The target is an anti-sigma factor antagonist from Eubacteriales, and the binder is a 72-residue minibinder.

Target sequence: MLITADYSAGRLTIHLEGELDHHSARRGMADIERLLDEYMPRDAILDMSALTFMDSAGIALILRTERRMRRAGGRASVENPAQQPLRVLDAAGIDRMIPVRGGLRT

Starting binder sequence: SSSERRLRRLYKFLARALRRLINYFYDDDDDDDDDYDYFADDNEDFSRALARLGRYLERFLREWDEYVRENQ

Here is the predicted structure of the unmutated complex.
């Protein structure tokens, strides 16, 4: 899984690309935490538009990111999940805990 | 229908597994959580919680696909 980021005006957009699973989640979480520590954003956005696969490890990563942001007084959200990640997010009801915006809805 | 009843039962188990995972991140009584390496290879409790959630997610999505096909 590849992680890149854009930061502007307190908003950090973290771009996730590839597959987010048990094998990639630990490094992915470490990369996100490094970015959060570096920028200390008010808003952290997980852009999932290029993520082709997500499992329960992806849910854990999202929840950890949200908690980290909330404890720092900020906010986290998910944007533009593709079809497979959106199915996982919807099944887990993640939108009850974290805003999920965009994506292909069915 | 029987597929609808299976979905509701699976969703209850999924919600329970998710709640267990959430407790690792949102328990207010443990302020040291932020430094904890949940994804460490030797964290067996977290790994088991993650695997349980993964199994119920997979089963739920499979049953959901069957339910949709039956109600087309």
């Amino acid at each position: 899984m590849l992680i890149t980021a854009d930061y502007s005006a307190g908003r950090l957009t973290i771009h996730l690309e590839g597959e987010l699973d048990h094998h990639s989640a630990r490094r992915g979480m470490a990369d996100i935490e490094r970015l959060l520590d570096e920028y200390m954003p008010r808003d952290a956005i997980l852009d999932m538009s290029a993520l082709t696969f997500m499992d329960s490890a992806g849910i854990a990563l999202i929840l950890r990111t949200e908690r980290r942001m909330r404890r720092a007084g900020g906010r986290a959200s998910v944007e533009n999940p593709a079809q497979q990640p959106l199915r996982v997010l919807d099944a887990a009801g993640i939108d009850r805990m974290i805003p999920v915006r965009g994506g292909l809805r069915t | 229908s029987s597929s609808e009843r299976r979905l509701r039962r699976l969703y209850k188990f999924l919600a329970r597994a998710l709640r267990r995972l959430i407790n690792y991140f949102y328990d207010d009584d443990d302020d040291d959580d932020d430094d904890y390496d949940y994804f460490a290879d030797d964290n067996e409790d977290f790994s088991r919680a993650l695997a349980r959630l993964g199994r119920y997610l997979e089963r739920f999505l499979r049953e959901w696909d069957e339910y949709v096909r039956e109600n087309q």

All the structures here, and every rise or fall in binding, come from computation; nothing was measured in the lab.

### Trial 1: D31A

D31 sits in the binder's long acidic loop, where its negative charge forms a salt bridge with the target's R71. The substitution to alanine removes that charge. The variant ranks about level with the parent sequence, so D31 stays for now. In the new model A31 has only a slight contact with R71. The neighboring loop residues D33 and D34 also form salt bridges with target arginines, which may be why losing this one costs so little.

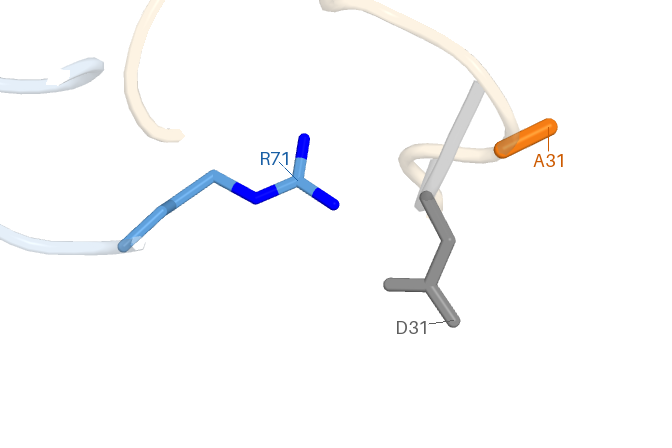
Close-up of D31A, with the old side chain in gray, the new one in orange and the target's R71 in blue. The close-ups each come from a single predicted structure, whose polar contacts are dashed; only those that persist from model to model count as bonds in the text.

### Trial 2: Y11M/D34W/F39Y

Three substitutions go in together. Y11, on the first helix, lightly touches the target's A91 and R96. D34, in the loop, forms salt bridges with R67 and R71, and its backbone hydrogen-bonds to R64. F39, at the loop's far end, is packed against A25, R26, M29 and A60. Predicted affinity is far lower, and the parent sequence is kept. The model no longer places this binder on the target with any confidence, so there are no new contacts to read. Replacing an acid that faces two arginines with neutral tryptophan is a plausible cause, but the trial can't separate the three changes.

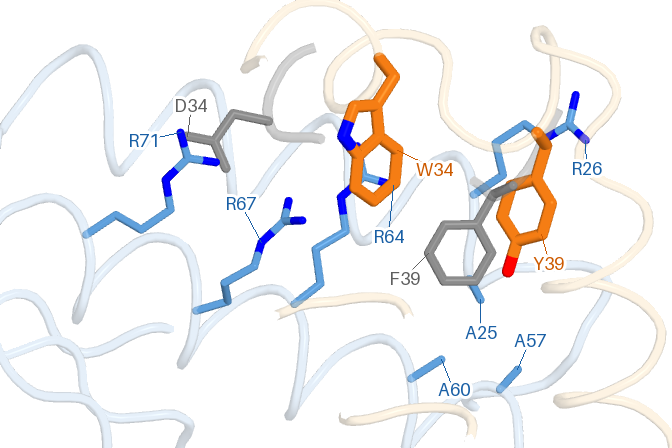
Close-up of F39Y and D34W, with the target's A25, R26, A57, A60, R64, R67 and R71.

### Trial 3: Y38Q

This is a single substitution in the loop. Y38 lays its aromatic ring against the target's R64, and glutamine offers a polar, uncharged side chain instead. The variant ranks far lower, and Y38 stays. The predicted binding pose becomes unreliable, so Q38 has no dependable contacts. Since nothing else changed, the loss belongs to this position. Probably the site needs a nonpolar surface that glutamine lacks.

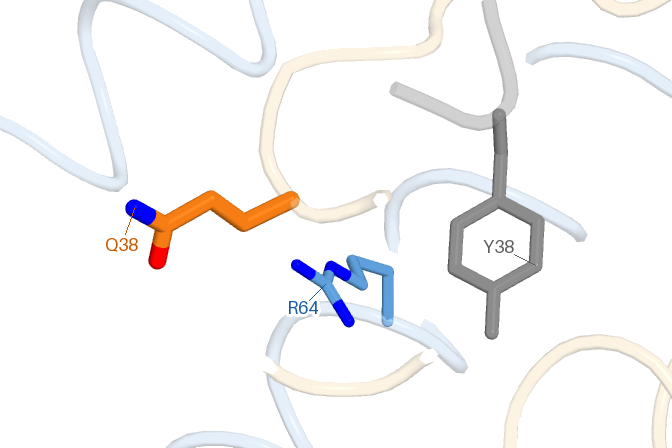
Close-up of Y38Q, with the variant laid onto the earlier design's pose and the target's R64 drawn.

### Trial 4: D34E/D41N/D65L

Three acidic positions change here. D34 pairs with the target's R67 and R71, D41 is a loop residue only just within reach of R26, and D65, near the end of the second helix, forms a salt bridge with R87. Glutamate keeps the charge at 34, while the other two substitutions remove it. The variant comes out far lower in the ranking and is dropped. Again, no trustworthy placement emerges. Losing the charge opposite R87 may contribute, but the blame can't be assigned to any one substitution.

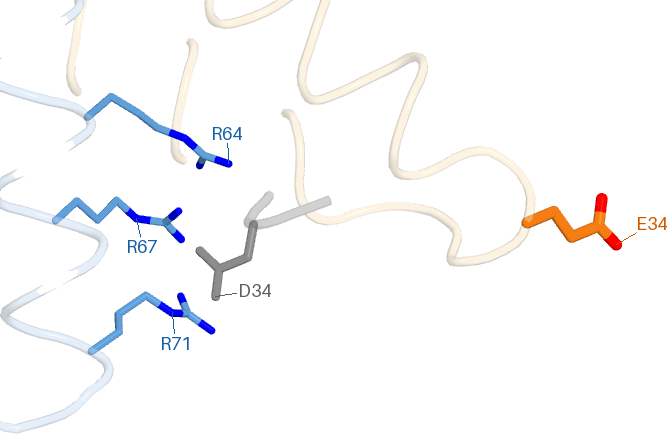
Close-up of D34E, with the variant laid onto the earlier design's pose and the target's R64, R67 and R71 drawn.

### Trial 5: F39W

Position 39 is tested alone this time. F39 fills a spot formed by the target's A25, R26, M29 and A60, and tryptophan is a larger aromatic side chain. This variant ranks higher than the parent sequence, so W39 is carried forward. W39 meets the same four target residues as before. The likely gain is more nonpolar surface against the same patch, since the list of contacts itself doesn't change.

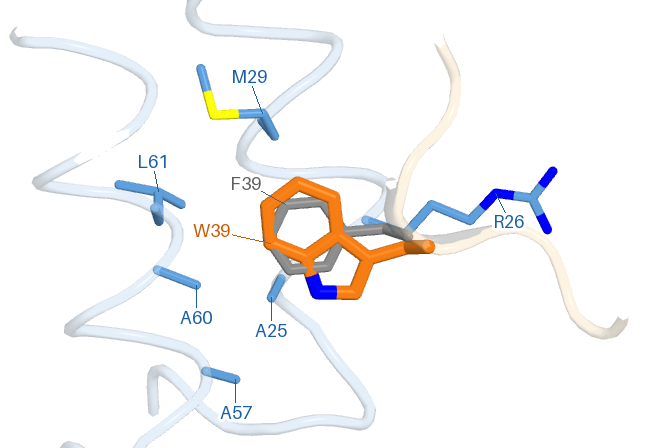
Close-up of F39W, with the target's A25, R26, M29, A57, A60 and L61.

### Trial 6: L21Y/D41R/L61I

L21, on the first helix, rests on the target's A60. D41 lies at the edge of R26's reach, and L61, on the second helix, covers R87 and A91. The substitutions bring in a bulkier aromatic, a reversed charge and a differently branched nonpolar side chain. Predicted affinity is far lower, and none of the three is kept. The model loses its confident pose. An arginine at 41 would put positive charge near the target's own R26, which could hurt, though the trial doesn't isolate it.

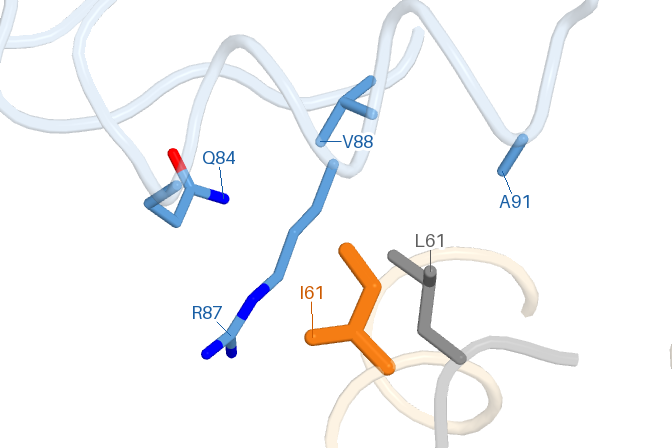
Close-up of L61I, with the target's Q84, R87, V88 and A91.

### Trial 7: I22V/D33W/A40E

I22, on the first helix, sits against the target's M97. D33, in the loop, has a salt bridge with R67 and a backbone hydrogen bond to R64. A40 makes slight contact with R26. The variant ranks far lower than the parent sequence, which stands unchanged. No reliable interface is predicted. D33W swaps a negative charge facing an arginine for a large neutral ring, and that may be part of the problem, but three changes arrived at once.

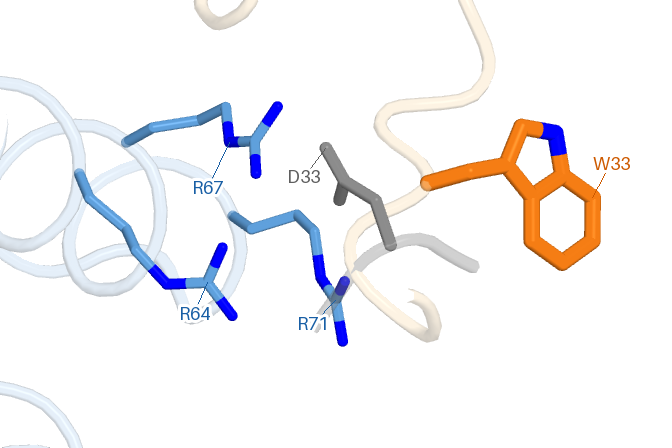
Close-up of D33W, with the target's R64, R67 and R71.

### Trial 8: F25N/Y38F/L50V

F25, on the first helix, packs against the target's A60, L63 and R64, and its backbone hydrogen-bonds to R67. Y38 covers R64. L50, on the second helix, lies on S56 and A57, with a backbone hydrogen bond to S56. Together the substitutions drop the design far down the ranking, and all three are discarded. The modelled pose can't be trusted, so new contacts can't be described. Polar asparagine is a poor match for the nonpolar surface of A60 and L63, which makes F25N a reasonable suspect, though not an isolated one.

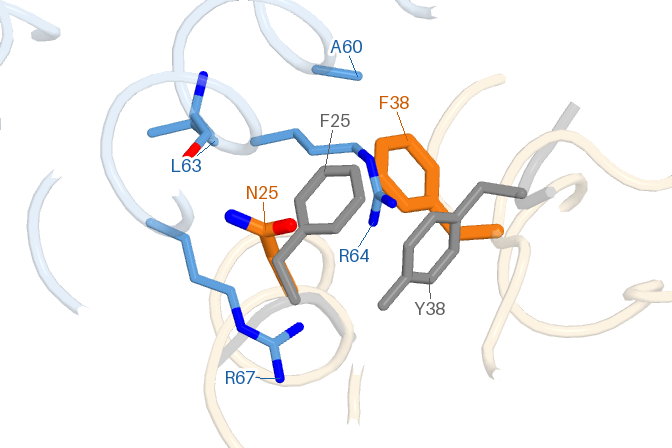
Close-up of F25N and Y38F, with the target's A60, L63, R64 and R67.

### Trial 9: L18Y

L18 lies midway along the first helix and packs on the target's A92. Tyrosine is larger and adds a hydroxyl group. Predicted affinity falls far below that of the parent sequence, and L18 stays. The model can't settle on a pose for the variant. With only one substitution, the effect is clearly tied to this position, and the likeliest reason is that the bigger side chain doesn't fit where leucine did.

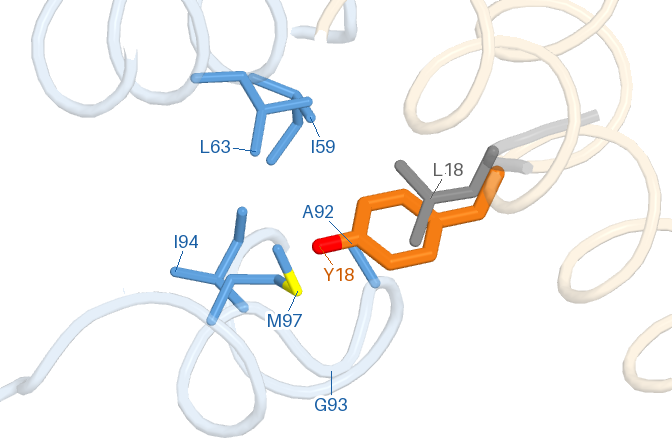
Close-up of L18Y, with the target's I59, L63, A92, G93, I94 and M97.

### Trial 10: D30Q

D30 is near the start of the acidic loop, making only marginal contact with the target's R67 and R71. Glutamine is similar in size to aspartate's near relative glutamate but carries no charge. The ranking hardly moves, and the parent sequence keeps D30. Q30 has no lasting contact with the target. The old residue was contributing little at the interface, so there was probably little to lose.

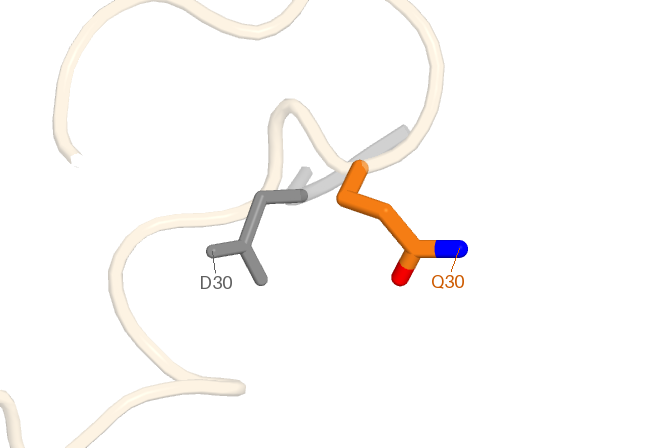
Close-up of D30Q, where no target residue is close enough to be drawn.

### Trial 11: L21F/D41E/F46Y

L21 packs on the target's A60, D41 is loosely near R26, and F46, on the second helix, just grazes A60. The substitutions add a ring at 21, lengthen the acid at 41 and put a hydroxyl on the ring at 46. The variant ranks far lower, so these positions revert. Once more there is no confident placement to examine. A phenylalanine may be too bulky for the place L21 occupies beside A60, but the other two changes could matter as well.

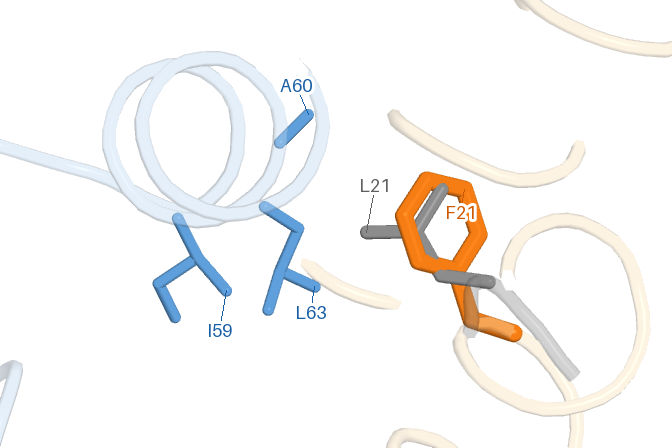
Close-up of L21F, with the target's I59, A60 and L63.

### Trial 12: N23R/F25V/D32Q

N23, on the first helix, and D32, in the loop, have no steady contact with the target. F25 does: it packs on A60, L63 and R64 and hydrogen-bonds to R67 through its backbone. Predicted affinity is higher, and all three substitutions join the parent sequence. V25 still covers L63 and R64 and keeps the backbone bond, while the binder's F46 now packs on A60. Valine is smaller but still nonpolar, which suits this surface. R23 and Q32 touch nothing steadily, so the contacts don't show what, if anything, they add.

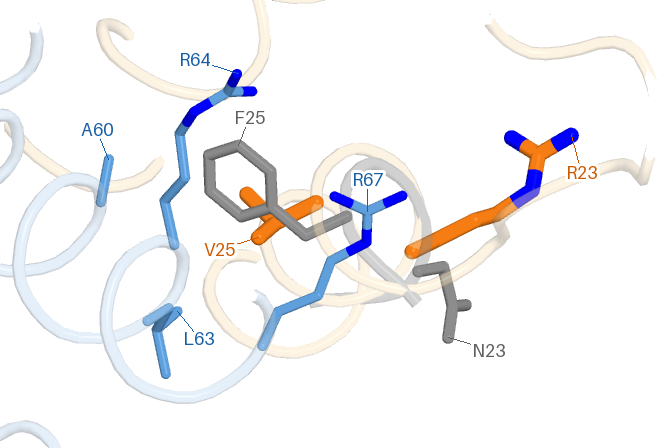
Close-up of F25V and N23R, with the target's A60, L63, R64 and R67.

### Trial 13: G54D

G54 faces the target from the second helix, with only a faint contact to S56. Aspartate gives this position a side chain, and a charged one, near the target's own D55. The variant ranks higher than the parent sequence, and D54 is kept. D54 now hydrogen-bonds to H22 and S56, including the backbone of S56, and it packs on D55 and S56. The new hydrogen bonds presumably outweigh the cost of placing two negative charges close together.

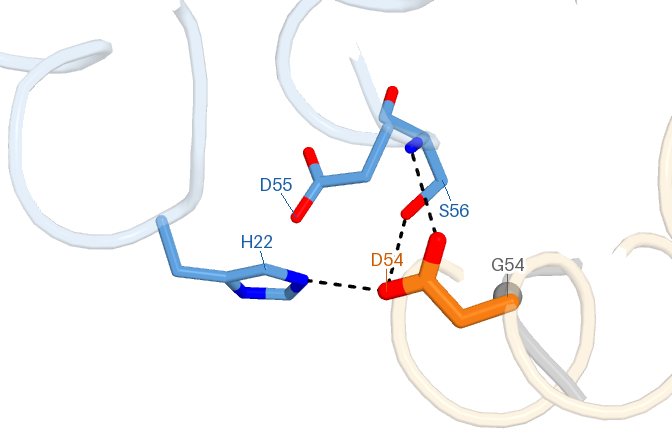
Close-up of G54D, with the target's H22, D55 and S56.

### Trial 14: F13D/D31A/Y38L

F13, on the first helix, has no steady target contact. D31 forms a salt bridge and a backbone hydrogen bond with the target's R71, and Y38 packs on R64. This combination earns a higher rank, and all three substitutions are carried forward. A31's backbone now bonds to R67, and Q32's backbone bonds to both R67 and R71, while V25 loses its backbone bond to R67. L38 only brushes R64. Leucine does keep position 38 nonpolar, unlike the earlier glutamine, but the gain can't be credited to any one of the three.

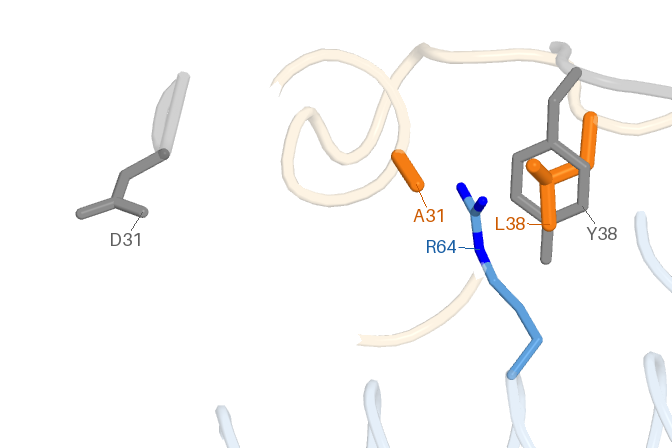
Close-up of D31A and Y38L, with the old binder laid onto the new pose and the target's R64 drawn.

### Trial 15: L38N/L57K/L61F

L38 lightly touches the target's R64. On the second helix, L57 packs on V88, and L61 packs on R87 and A91. The variant ranks far lower, and the three leucines stay. This time the pose remains readable: N38 grazes R64 and R67, K57 still lies on V88, and F61 covers R87, V88 and A91. D41 even gains a salt bridge with R26, although the backbone bonds from A31 and Q32 disappear. The contacts don't fully explain so large a drop. A charged lysine against nonpolar V88 is one possible cause.

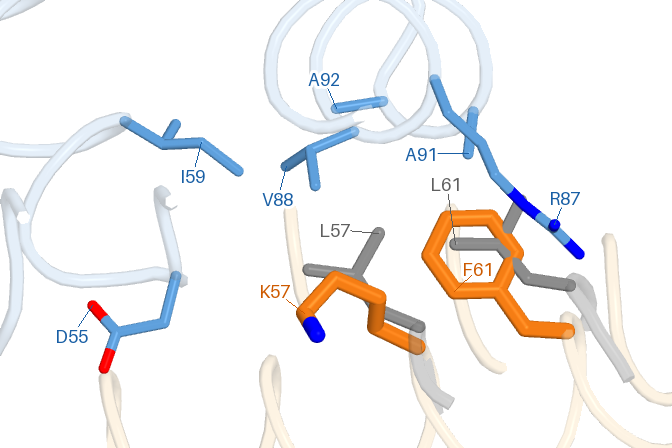
Close-up of L61F and L57K, with the target's D55, I59, R87, V88, A91 and A92.

### Trial 16: S3A/L10A/Y11A

All three positions are on the first helix. S3 and L10 have no steady contact with the target, and Y11 only skims A91 and R96. Trimming them to alanine leaves the ranking about where it was, so the parent sequence is unchanged. None of the new alanines touches the target steadily. Elsewhere V25 regains its backbone bond to R67 and D41 pairs with R26, while L21 loses L63 and L61 loses A91. These side chains were probably minor contributors from the outset.

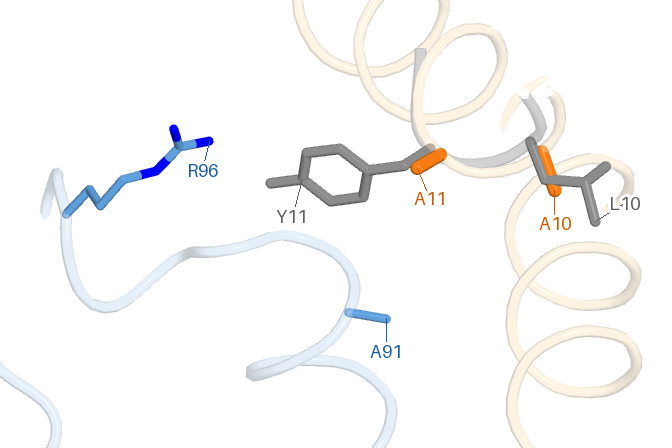
Close-up of Y11A and L10A, with the target's A91 and R96.

### Where it ends up

The overall best is the variant from trial 14. It carries F13D, N23R, F25V, D31A, D32Q, Y38L, F39W and G54D, and its predicted affinity is far higher than the starting design's.

Final binder sequence: SSSERRLRRLYKDLARALRRLIRYVYDDDDAQDDDYDLWADDNEDFSRALARLDRYLERFLREWDEYVRENQ

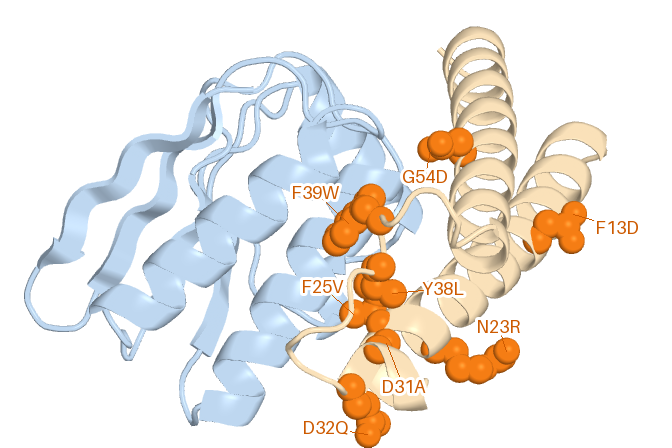
The whole final complex, with the target in pale blue, the binder in pale orange and the side chains that differ from the start as orange spheres.

### What this target wants from a binder

The predictions favor nonpolar side chains along both helices. L14, L18, L21 and I22 on the first helix, with L50, L53, L57, F60 and L61 on the second, cover a surface rich in the target's alanines, along with I59, V88 and M97. Size matters: L18Y fails alone, and both aromatic substitutions at L21 fail, though only in combinations. Position 25 accepts valine within a successful set, while asparagine appears only in a failed one.

In the loop, a large aromatic at 39 is the clearest asset, with tryptophan predicted to beat phenylalanine. Position 38 should stay nonpolar, since glutamine alone is very costly. The target's arginines favor acids at D34, D37 and D65, but not every acid matters: D30 and D31 can each be neutralized at little predicted cost. On the second helix, D54 is worth having for its hydrogen bonds to H22 and S56, despite the nearby D55.

What to avoid is extra bulk at L18, a polar side chain at 38 and, more tentatively, lysine at 57 or the loss of the acids at 33, 34 and 65, which were only tested alongside other changes.